# Designing a Nanobody Against a TrmB Family Transcriptional Regulator

The target is a TrmB family transcriptional regulator from *Salinigranum*; the sequence may be one domain of it. Residues in both chains are numbered sequentially as shown.

Target: MTQLAAPTTQSTTVDPLPSAIDSASAKLVYLYLDTVGPTTITELSAALDMRMLGLYSVLDTLASDGLVDSEGETYFLA

Starting nanobody: QVQLQESGGGLVQPGGSLRLSCAASGTNISIYDMGWYRQAPGKERELVASIYSDGITEYAESVEGRFTISRDNVKNTLYLQMNSLKPEDTAMYYCRDLGWTSWGQGTQVTVSS

Folding the sequences together gives this model.
Amino acid sequence: MTQLAAPTTQSTTVDPLPSAIDSASAKLVYLYLDTVGPTTITELSAALDMRMLGLYSVLDTLASDGLVDSEGETYFLA
Amino acid sequence: QVQLQESGGGLVQPGGSLRLSCAASGTNISIYDMGWYRQAPGKERELVASIYSDGITEYAESVEGRFTISRDNVKNTLYLQMNSLKPEDTAMYYCRDLGWTSWGQGTQVTVSS
């Protein structure tokens, strides 16, 4: 029952973030998409309590780095 | 095919005003999230004003209180009213659907004494 073994290769939280992500807002958005999967801009805004203007800016940066893609109004990890 | 054409830029003194226009064809822009970006030489593009499909507007801190985004559904045109212009507002200005990746030619705004 008590499993004190070193954590497996599976973290109980999230995988390490790509080193290319260097802002807190970008890390939060990336982590959310990694955890939840495809999400719309309005869902991201509500979930992360971020203004849509800032989200569009962050998503533009993540997309230019090849880390995020979109289809319609839905964003997801590339 | 949606086409966007920016206009209205020019040379203005600090403290002056300009109104930029973005004429659209091929779709009704009122159903999209639209915005104005700017890019100064050697800098990355910056989203400075947005108007969403539900009519809500947002602004970057650097321009809030000075810039106003709006649209005219009859003319299918997006506007950016820029007041109290500063030298740091000097840039090429672009309009775009916020979900798109393509860019037009832009319109130059130069604020210089």
């Amino acid at each position: 029952m008590t499993q004190l073994a070193a954590p497996t290769t599976q973290s109980t939280t999230v995988d390490p973030l790509p080193s290319a992500i260097d802002s807190a807002s970008a890390k939060l958005v990336y982590l959310y998409l990694d955890t939840v999967g495809p999400t719309t801009i309005t869902e991201l805004s509500a979930a992360l309590d971020m203004r849509m203007l800032g989200l569009y800016s962050v998503l533009d940066t993540l997309a230019s780095d090849g880390l995020v893609d979109s289809e319609g109004e839905t964003y997801f990890l590339a | 095919q949606v086409q966007l054409q920016e206009s209205g830029g020019g040379l203005v003194q600090p403290g002056g005003s300009l109104r930029l226009s973005c004429a659209a064809s091929g779709t009704n822009i009122s159903i999209y999230d639209m915005g104005w970006y700017r890019q100064a030489p050697g800098k990355e593009r910056e989203l400075v004003a947005s108007i969403y499909s539900d009519g809500i507007t947002e602004y970057a801190e650097s321009v809030e209180g000075r810039f106003t985004i709006s649209r005219d559904n009859v003319k299918n045109t997006l506007y950016l009213q820029m007041n109290s212009l500063k030298p740091e507002d000097t840039a090429m200005y672009y309009c775009r659907d916020l979900g798109w990746t393509s860019w037009g030619q832009g319109t130059q705004v130069t604020v210089s004494s």

Every structure described here is a computed model, and every reported effect on binding comes from a computational interface score, not an experiment.

## CDR1 and CDR2 at Y56 and L53

The first design combined three substitutions in the binder: D33T in CDR1, and S50T and Y52K in CDR2. D33 hydrogen-bonded to the target's Y56 and packed against it. Y52 packed on the target's M52 and Y56 and hydrogen-bonded to the backbone of L53, while S50 made only slight contact with L53. Together the substitutions were computed to be highly unfavorable, and the model no longer placed the binder with confidence. A likely contributor is Y52K, which replaced an aromatic ring with a charged, flexible chain beside largely nonpolar neighbors, though the three effects cannot be separated. The starting sequence remained the working design.

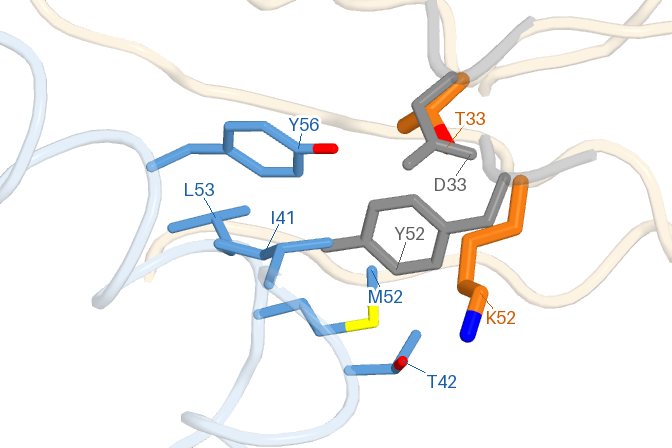
Close-up of Y52K and D33T laid onto the earlier design's pose, with the old side chains in gray, the new ones in orange and the target's I41, T42, M52, L53 and Y56 in blue. In every panel, a dashed line is a polar contact in that particular model; the discussion ignores those that don't recur across predictions.

## CDR2 and CDR3 Side by Side

The second design carried E58F and Y59W in CDR2 and L98W in CDR3. The binder's E58 packed on the target's R51 and L53 and hydrogen-bonded to the backbone of M52 and L53. Y59 grazed L53, and L98 packed on Y56. Predicted binding was strongly reduced, with no dependable placement of the variant. E58F removed a charged side chain able to hydrogen-bond, which may have mattered, but two other residues had also become larger or more aromatic. None of the three was carried forward.

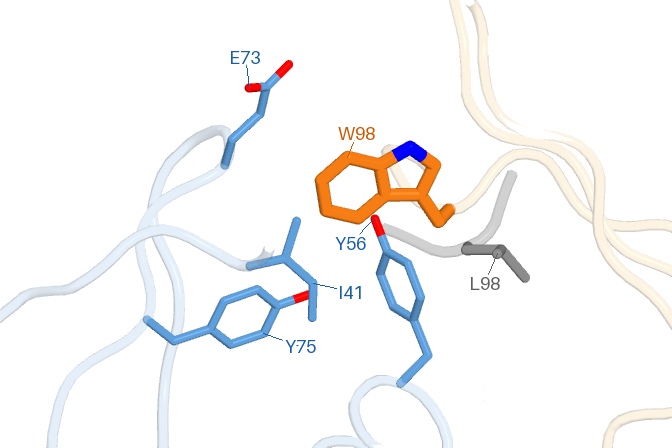
Close-up of L98W laid onto the earlier design's pose, with the target's I41, Y56, E73 and Y75 drawn.

Attention then moved along CDR3, to G99T and T101S. G99 had only a marginal contact with the target's Y75, and T101 had no steady contact at all. Predicted binding was improved, and both substitutions entered the working design. T99 now lay lightly against Y56, G72 and Y75, while S101 still had no steady partner. The model also brought the binder's D33 close to the target's E73, a pairing of like charges that would not be expected to help. The modest new contacts at T99 may have contributed, but they do not fully explain the gain.

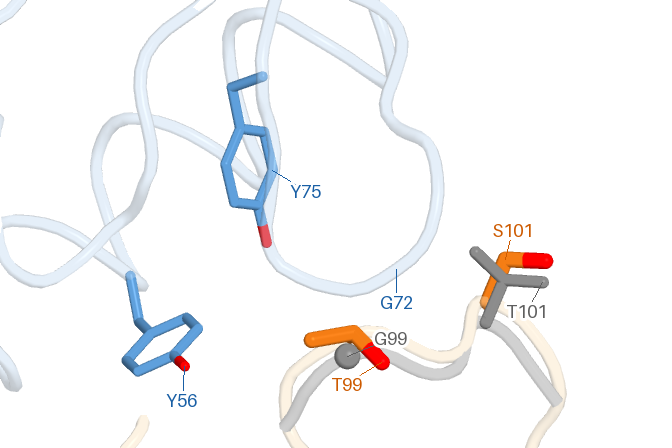
Close-up of G99T and T101S, with the target's Y56, G72 and Y75 drawn.

Two CDR2 positions changed together in the following design, S50Y and E58W. S50 was still only brushing the target's L53, whereas E58 kept its packing on R51 and L53 and its hydrogen bonds to the backbone of M52 and L53. The pair was computed to be highly unfavorable, and the binding pose became uncertain. Both new side chains are much bulkier than the old ones, and W58 lacks glutamate's charge; either change could be responsible. The working design stayed as it was.

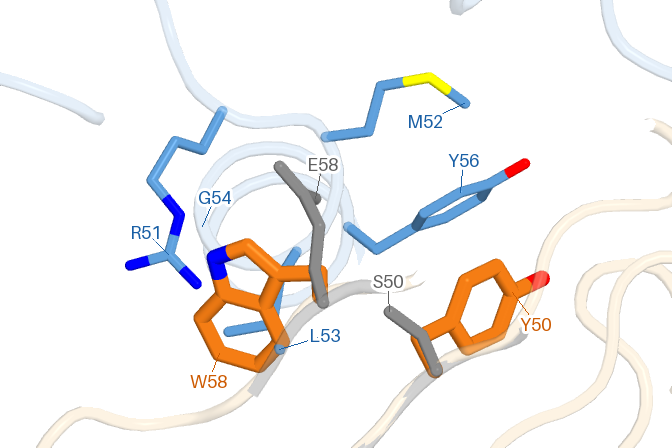
Close-up of E58W and S50Y laid onto the earlier design's pose, with the target's R51, M52, L53, G54 and Y56 drawn.

E58D was then paired with L98Y. The first substitution kept the negative charge on a shorter side chain, at the position that held R51, L53 and the backbone of M52. The second replaced the leucine packed on the target's Y56 with a larger, aromatic residue bearing a hydroxyl. Predicted binding fell sharply, and no reliable pose emerged. The shorter acid may reach its partners less well, but this pair alone cannot show which substitution did the damage. Neither was kept.

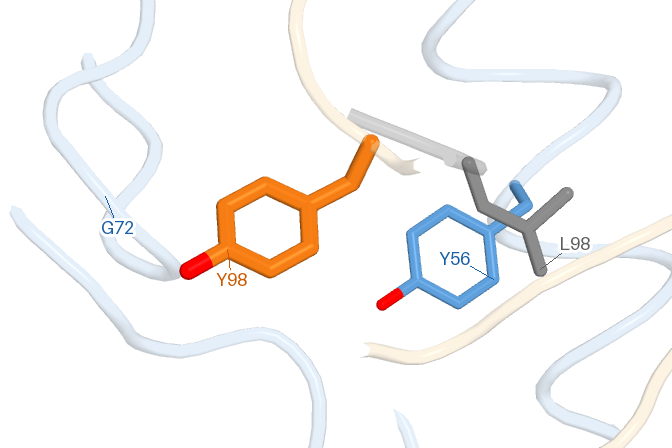
Close-up of L98Y laid onto the earlier design's pose, with the target's Y56 and G72 drawn.

L98Y was also modelled alone, with E58 intact. Again, the residue being replaced was the leucine that packed on the target's Y56. The single substitution was computed to be highly unfavorable, and confidence in the pose was lost. Tyrosine at position 98 was therefore enough to spoil the prediction by itself, perhaps because it is larger and more polar than leucine. The effect of E58D remained unresolved, and L98 stayed in the working design.

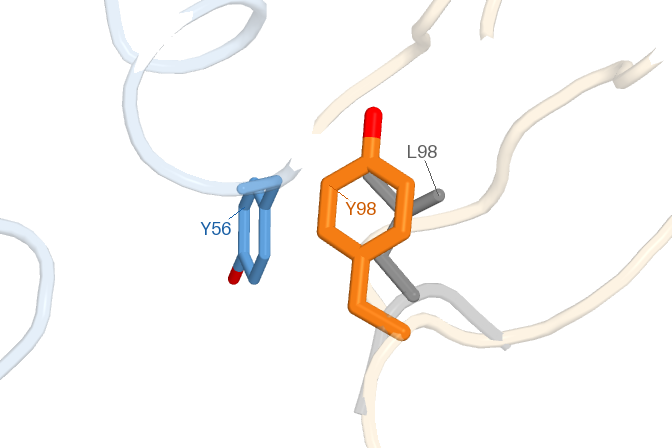
Close-up of L98Y laid onto the earlier design's pose, with the target's Y56 drawn.

## CDR1 and the CDR3 Tip

Y32N altered a CDR1 residue with no steady contact to the target. Predicted binding was improved, and N32 joined the working design alongside T99 and S101. N32 touched nothing on the target either, so the differences appeared elsewhere. The binder's Y37 now packed on the target's D60, its T99 and W100 packed on G72, and D33 no longer sat close to the like-charged E73. Replacing a large aromatic side chain with a smaller one may have let neighboring residues settle differently, but that explanation is indirect.

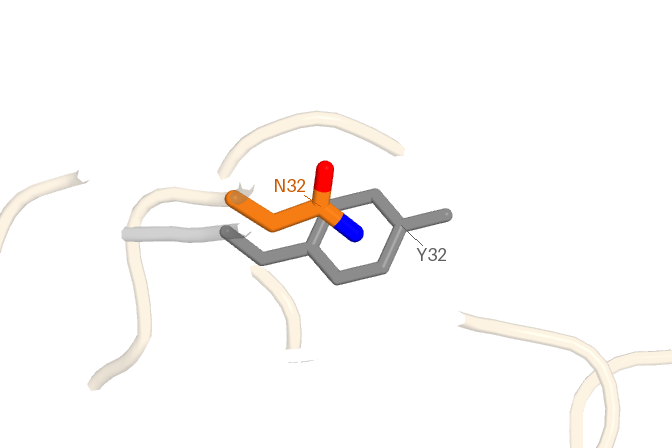
Close-up of Y32N, with no target residue close enough to be drawn.

The next design joined D33L in CDR1 to W100T in CDR3. D33 hydrogen-bonded to and packed on the target's Y56, while W100 packed on G72. Predicted binding was strongly reduced, and the model gave no trustworthy arrangement. Leucine cannot make a side-chain hydrogen bond, so losing the polar link to Y56 is one plausible cause. The simultaneous loss of the tryptophan leaves the blame unassigned. D33 and W100 both remained.

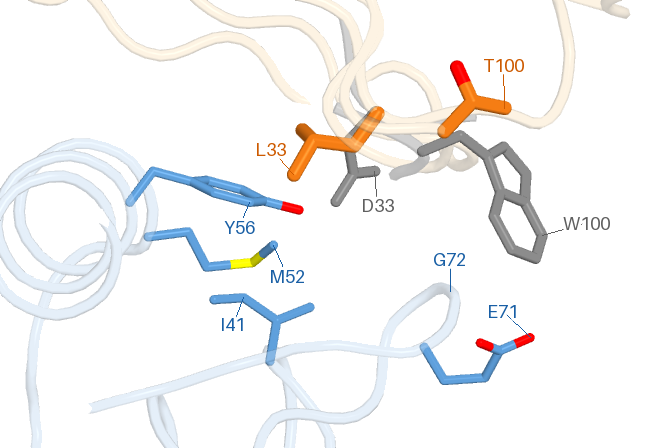
Close-up of D33L and W100T laid onto the earlier design's pose, with the target's I41, M52, Y56, E71 and G72 drawn.

## CDR2 at R51 and the Loop at E73

Y52F, E58Q and Y59R changed three CDR2 residues at once. Y52 packed on the target's M52 and Y56 and hydrogen-bonded to the backbone of L53. E58 formed a salt bridge with R51, packed on L53 and hydrogen-bonded to the backbone of M52 and L53. Y59 only skimmed R51 and L53. The combination was computed to be highly unfavorable, leaving the pose unsettled. E58Q gave up the negative charge facing R51, and Y59R placed a positive charge near it, so poorer charge pairing is a reasonable suspicion. The loss of Y52's hydroxyl may also have counted. All three substitutions were dropped.

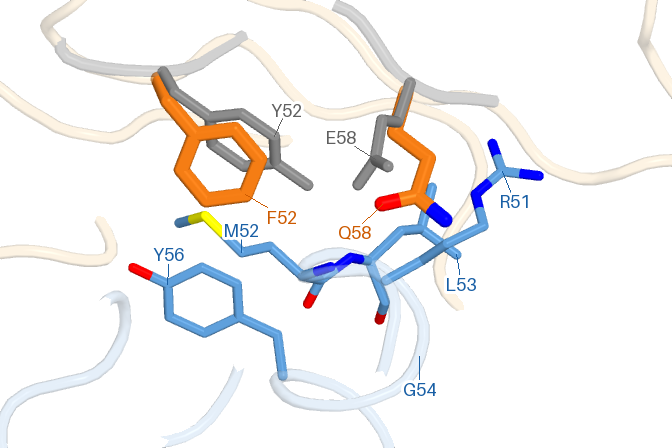
Close-up of E58Q and Y52F laid onto the earlier design's pose, with the target's R51, M52, L53, G54 and Y56 drawn.

A further design spread its substitutions across the three loops: D33N in CDR1, Y59I in CDR2 and W100R in CDR3. D33 still held the target's Y56, Y59 made slight contact with R51 and L53, and W100 packed on G72. Predicted binding was improved, and all three became part of the working design. N33 hydrogen-bonded to both Y56 and E73, and the backbone of I59 hydrogen-bonded to R51. R100 lost the contact with G72 and found no steady replacement. Elsewhere, the binder's L47 packed on Y56, and T99 packed on and hydrogen-bonded to E73. Neutral asparagine probably suits acidic E73 better than aspartate does, although the gain belongs to the trio.

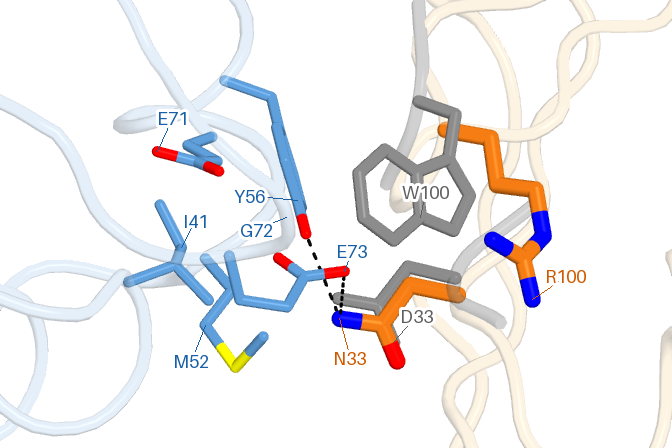
Close-up of D33N and W100R, with the target's I41, M52, Y56, E71, G72 and E73 drawn.

E58N tested a single CDR2 position. E58 packed on the target's R51 and L53, formed a salt bridge with R51, and hydrogen-bonded to the backbone of M52 and L53. Predicted binding was strongly reduced, and the placement lost its certainty. Asparagine is polar but shorter and uncharged, so it cannot reproduce the salt bridge, a likely reason for the loss. E58 was retained.

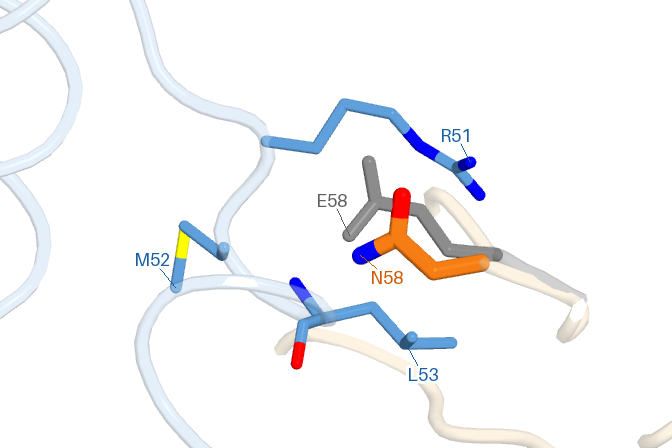
Close-up of E58N laid onto the earlier design's pose, with the target's R51, M52 and L53 drawn.

I59Y and T99G restored the starting residues at two positions. The backbone of I59 hydrogen-bonded to the target's R51, and T99 both packed on and hydrogen-bonded to E73. The pair was computed to be unfavorable, though the binder kept a defined pose. Y59 preserved the backbone hydrogen bond to R51, but G99 made only faint contact with G72 and E73, and N33 lost its hydrogen bond to E73. Glycine has no side chain to replace threonine's contacts, which probably contributed; the share due to I59Y is unknown. I59 and T99 stayed.

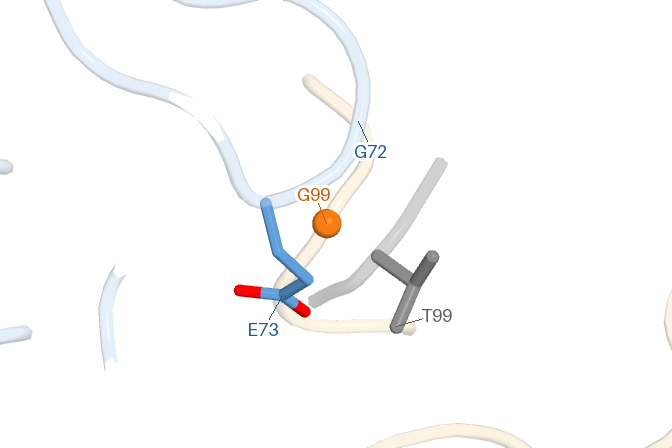
Close-up of T99G, with the target's G72 and E73 drawn.

## Y56, L53 and the Three CDR Loops

E58Y was combined with L98I. E58 supplied the salt bridge to the target's R51 and the hydrogen bonds to the backbone of M52 and L53, while L98 packed on Y56. Predicted binding dropped steeply, without a credible pose. Tyrosine lacks the negative charge that paired with R51, a probable part of the problem. Isoleucine is nonpolar and similar in size to leucine, and its own effect cannot be judged from this pair. The working design did not change.

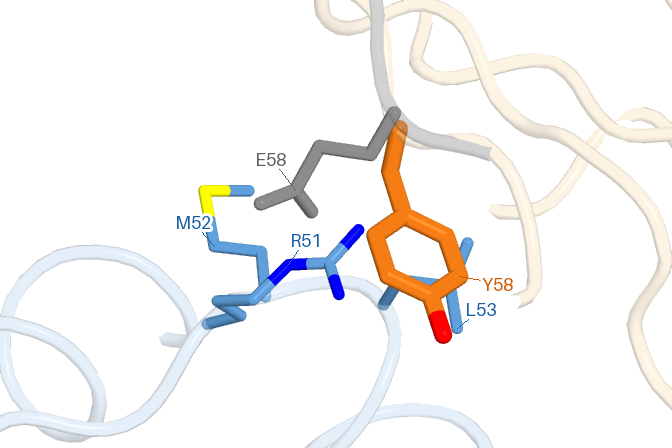
Close-up of E58Y laid onto the earlier design's pose, with the target's R51, M52 and L53 drawn.

N33V acted alone on the CDR1 residue that hydrogen-bonded to the target's Y56 and E73. It was computed to be highly unfavorable, and the modelled interface was no longer well defined. Valine is nonpolar and can make neither side-chain hydrogen bond, which plausibly accounts for the result. N33 was kept.

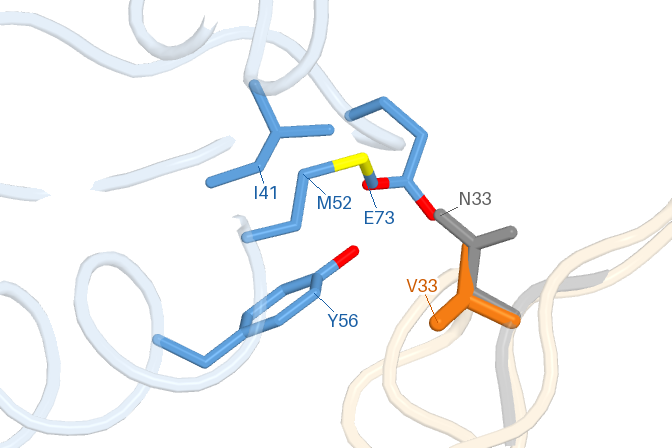
Close-up of N33V laid onto the earlier design's pose, with the target's I41, M52, Y56 and E73 drawn.

S50A trimmed a CDR2 side chain that made only slight contact with the target's L53. Predicted binding was essentially unchanged. A50 touched L53 just as lightly, although the binder's E58 lost its hydrogen bond to the backbone of M52. The serine hydroxyl therefore seems to matter little here. With no gain to carry forward, S50 remained.

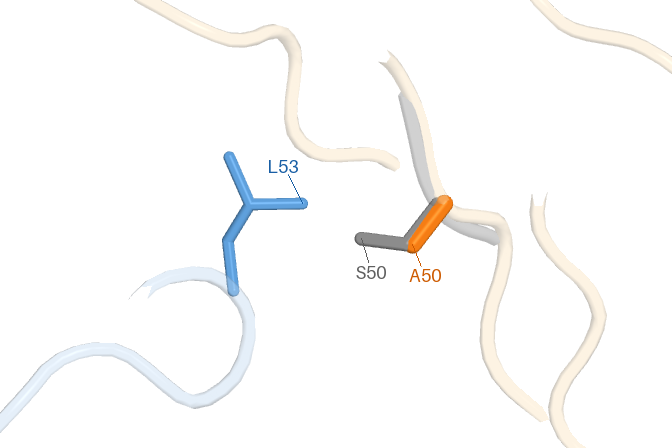
Close-up of S50A, with the target's L53 drawn.

L98R put a long, positively charged side chain where leucine packed on the target's Y56. Predicted binding was strongly reduced, and the binder adopted a different pose. There, R98 formed a salt bridge with the target's D49 and hydrogen-bonded to the backbone of S45. Arginine's charge may have favored that acidic partner over the nonpolar packing at Y56, but the new contacts did not offset the computed loss. L98 was retained.

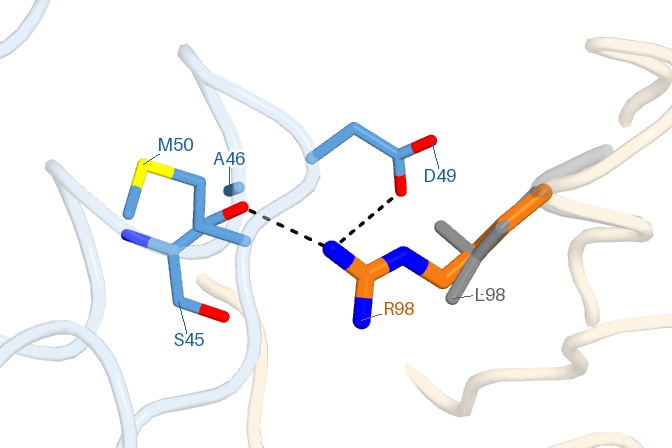
Close-up of L98R, with the old binder laid onto the new pose and the target's S45, A46, D49 and M50 drawn.

## The Assembled Interface

The best design overall carried Y32N, D33N, Y59I, G99T, W100R and T101S, and its predicted binding was far better than that of the starting sequence.

Best nanobody: QVQLQESGGGLVQPGGSLRLSCAASGTNISINNMGWYRQAPGKERELVASIYSDGITEIAESVEGRFTISRDNVKNTLYLQMNSLKPEDTAMYYCRDLTRSSWGQGTQVTVSS

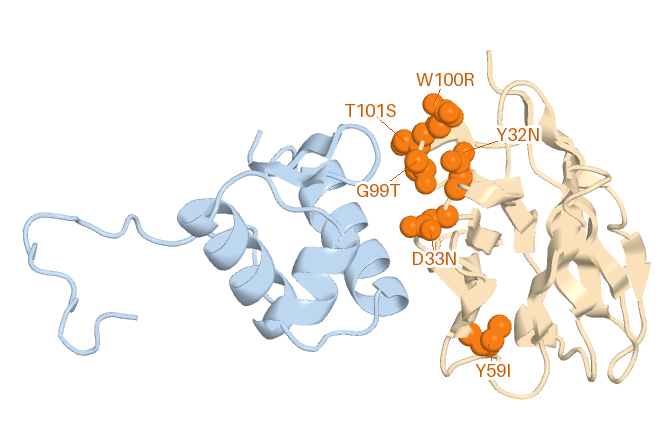
The whole final complex, with the target in pale blue, the binder in pale orange and the side chains that differ from the start as orange spheres.

## What This Target Wants from a Binder

The predictions favor a binder that packs on the target's M52, L53 and Y56 while matching the charged residues around them. Position 58 has the clearest demand: glutamate, long enough and negative enough to serve R51 and the nearby backbone. Asparagine failed there alone, and every other replacement failed in combination. Position 98 favors leucine against Y56; tyrosine and arginine were each strongly unfavorable alone, while tryptophan and isoleucine were tested only alongside other changes.

Position 33 favors a polar side chain that can hydrogen-bond to Y56, with asparagine also reaching E73. Valine failed alone, but threonine's failure in a group warns that polarity may not be sufficient. Y52 appears well suited to its mixed role of packing and hydrogen bonding, though its replacements were never isolated. Threonine at position 99 is favored near G72 and E73, again on evidence from combined substitutions.

Some positions offer more freedom. Alanine was tolerated at position 50, and asparagine at position 32 helped without touching the target. Isoleucine at 59 and arginine at 100 belonged to a favorable group, so their separate value is uncertain. The binder's Y37 and R96, which engage D60, and L47, which packs on L53 and Y56, were never varied; their contacts are reason to preserve them. Above all, the predictions advise against removing the negative charge opposite R51, placing a nonpolar side chain at position 33, or putting tyrosine or arginine where L98 meets Y56.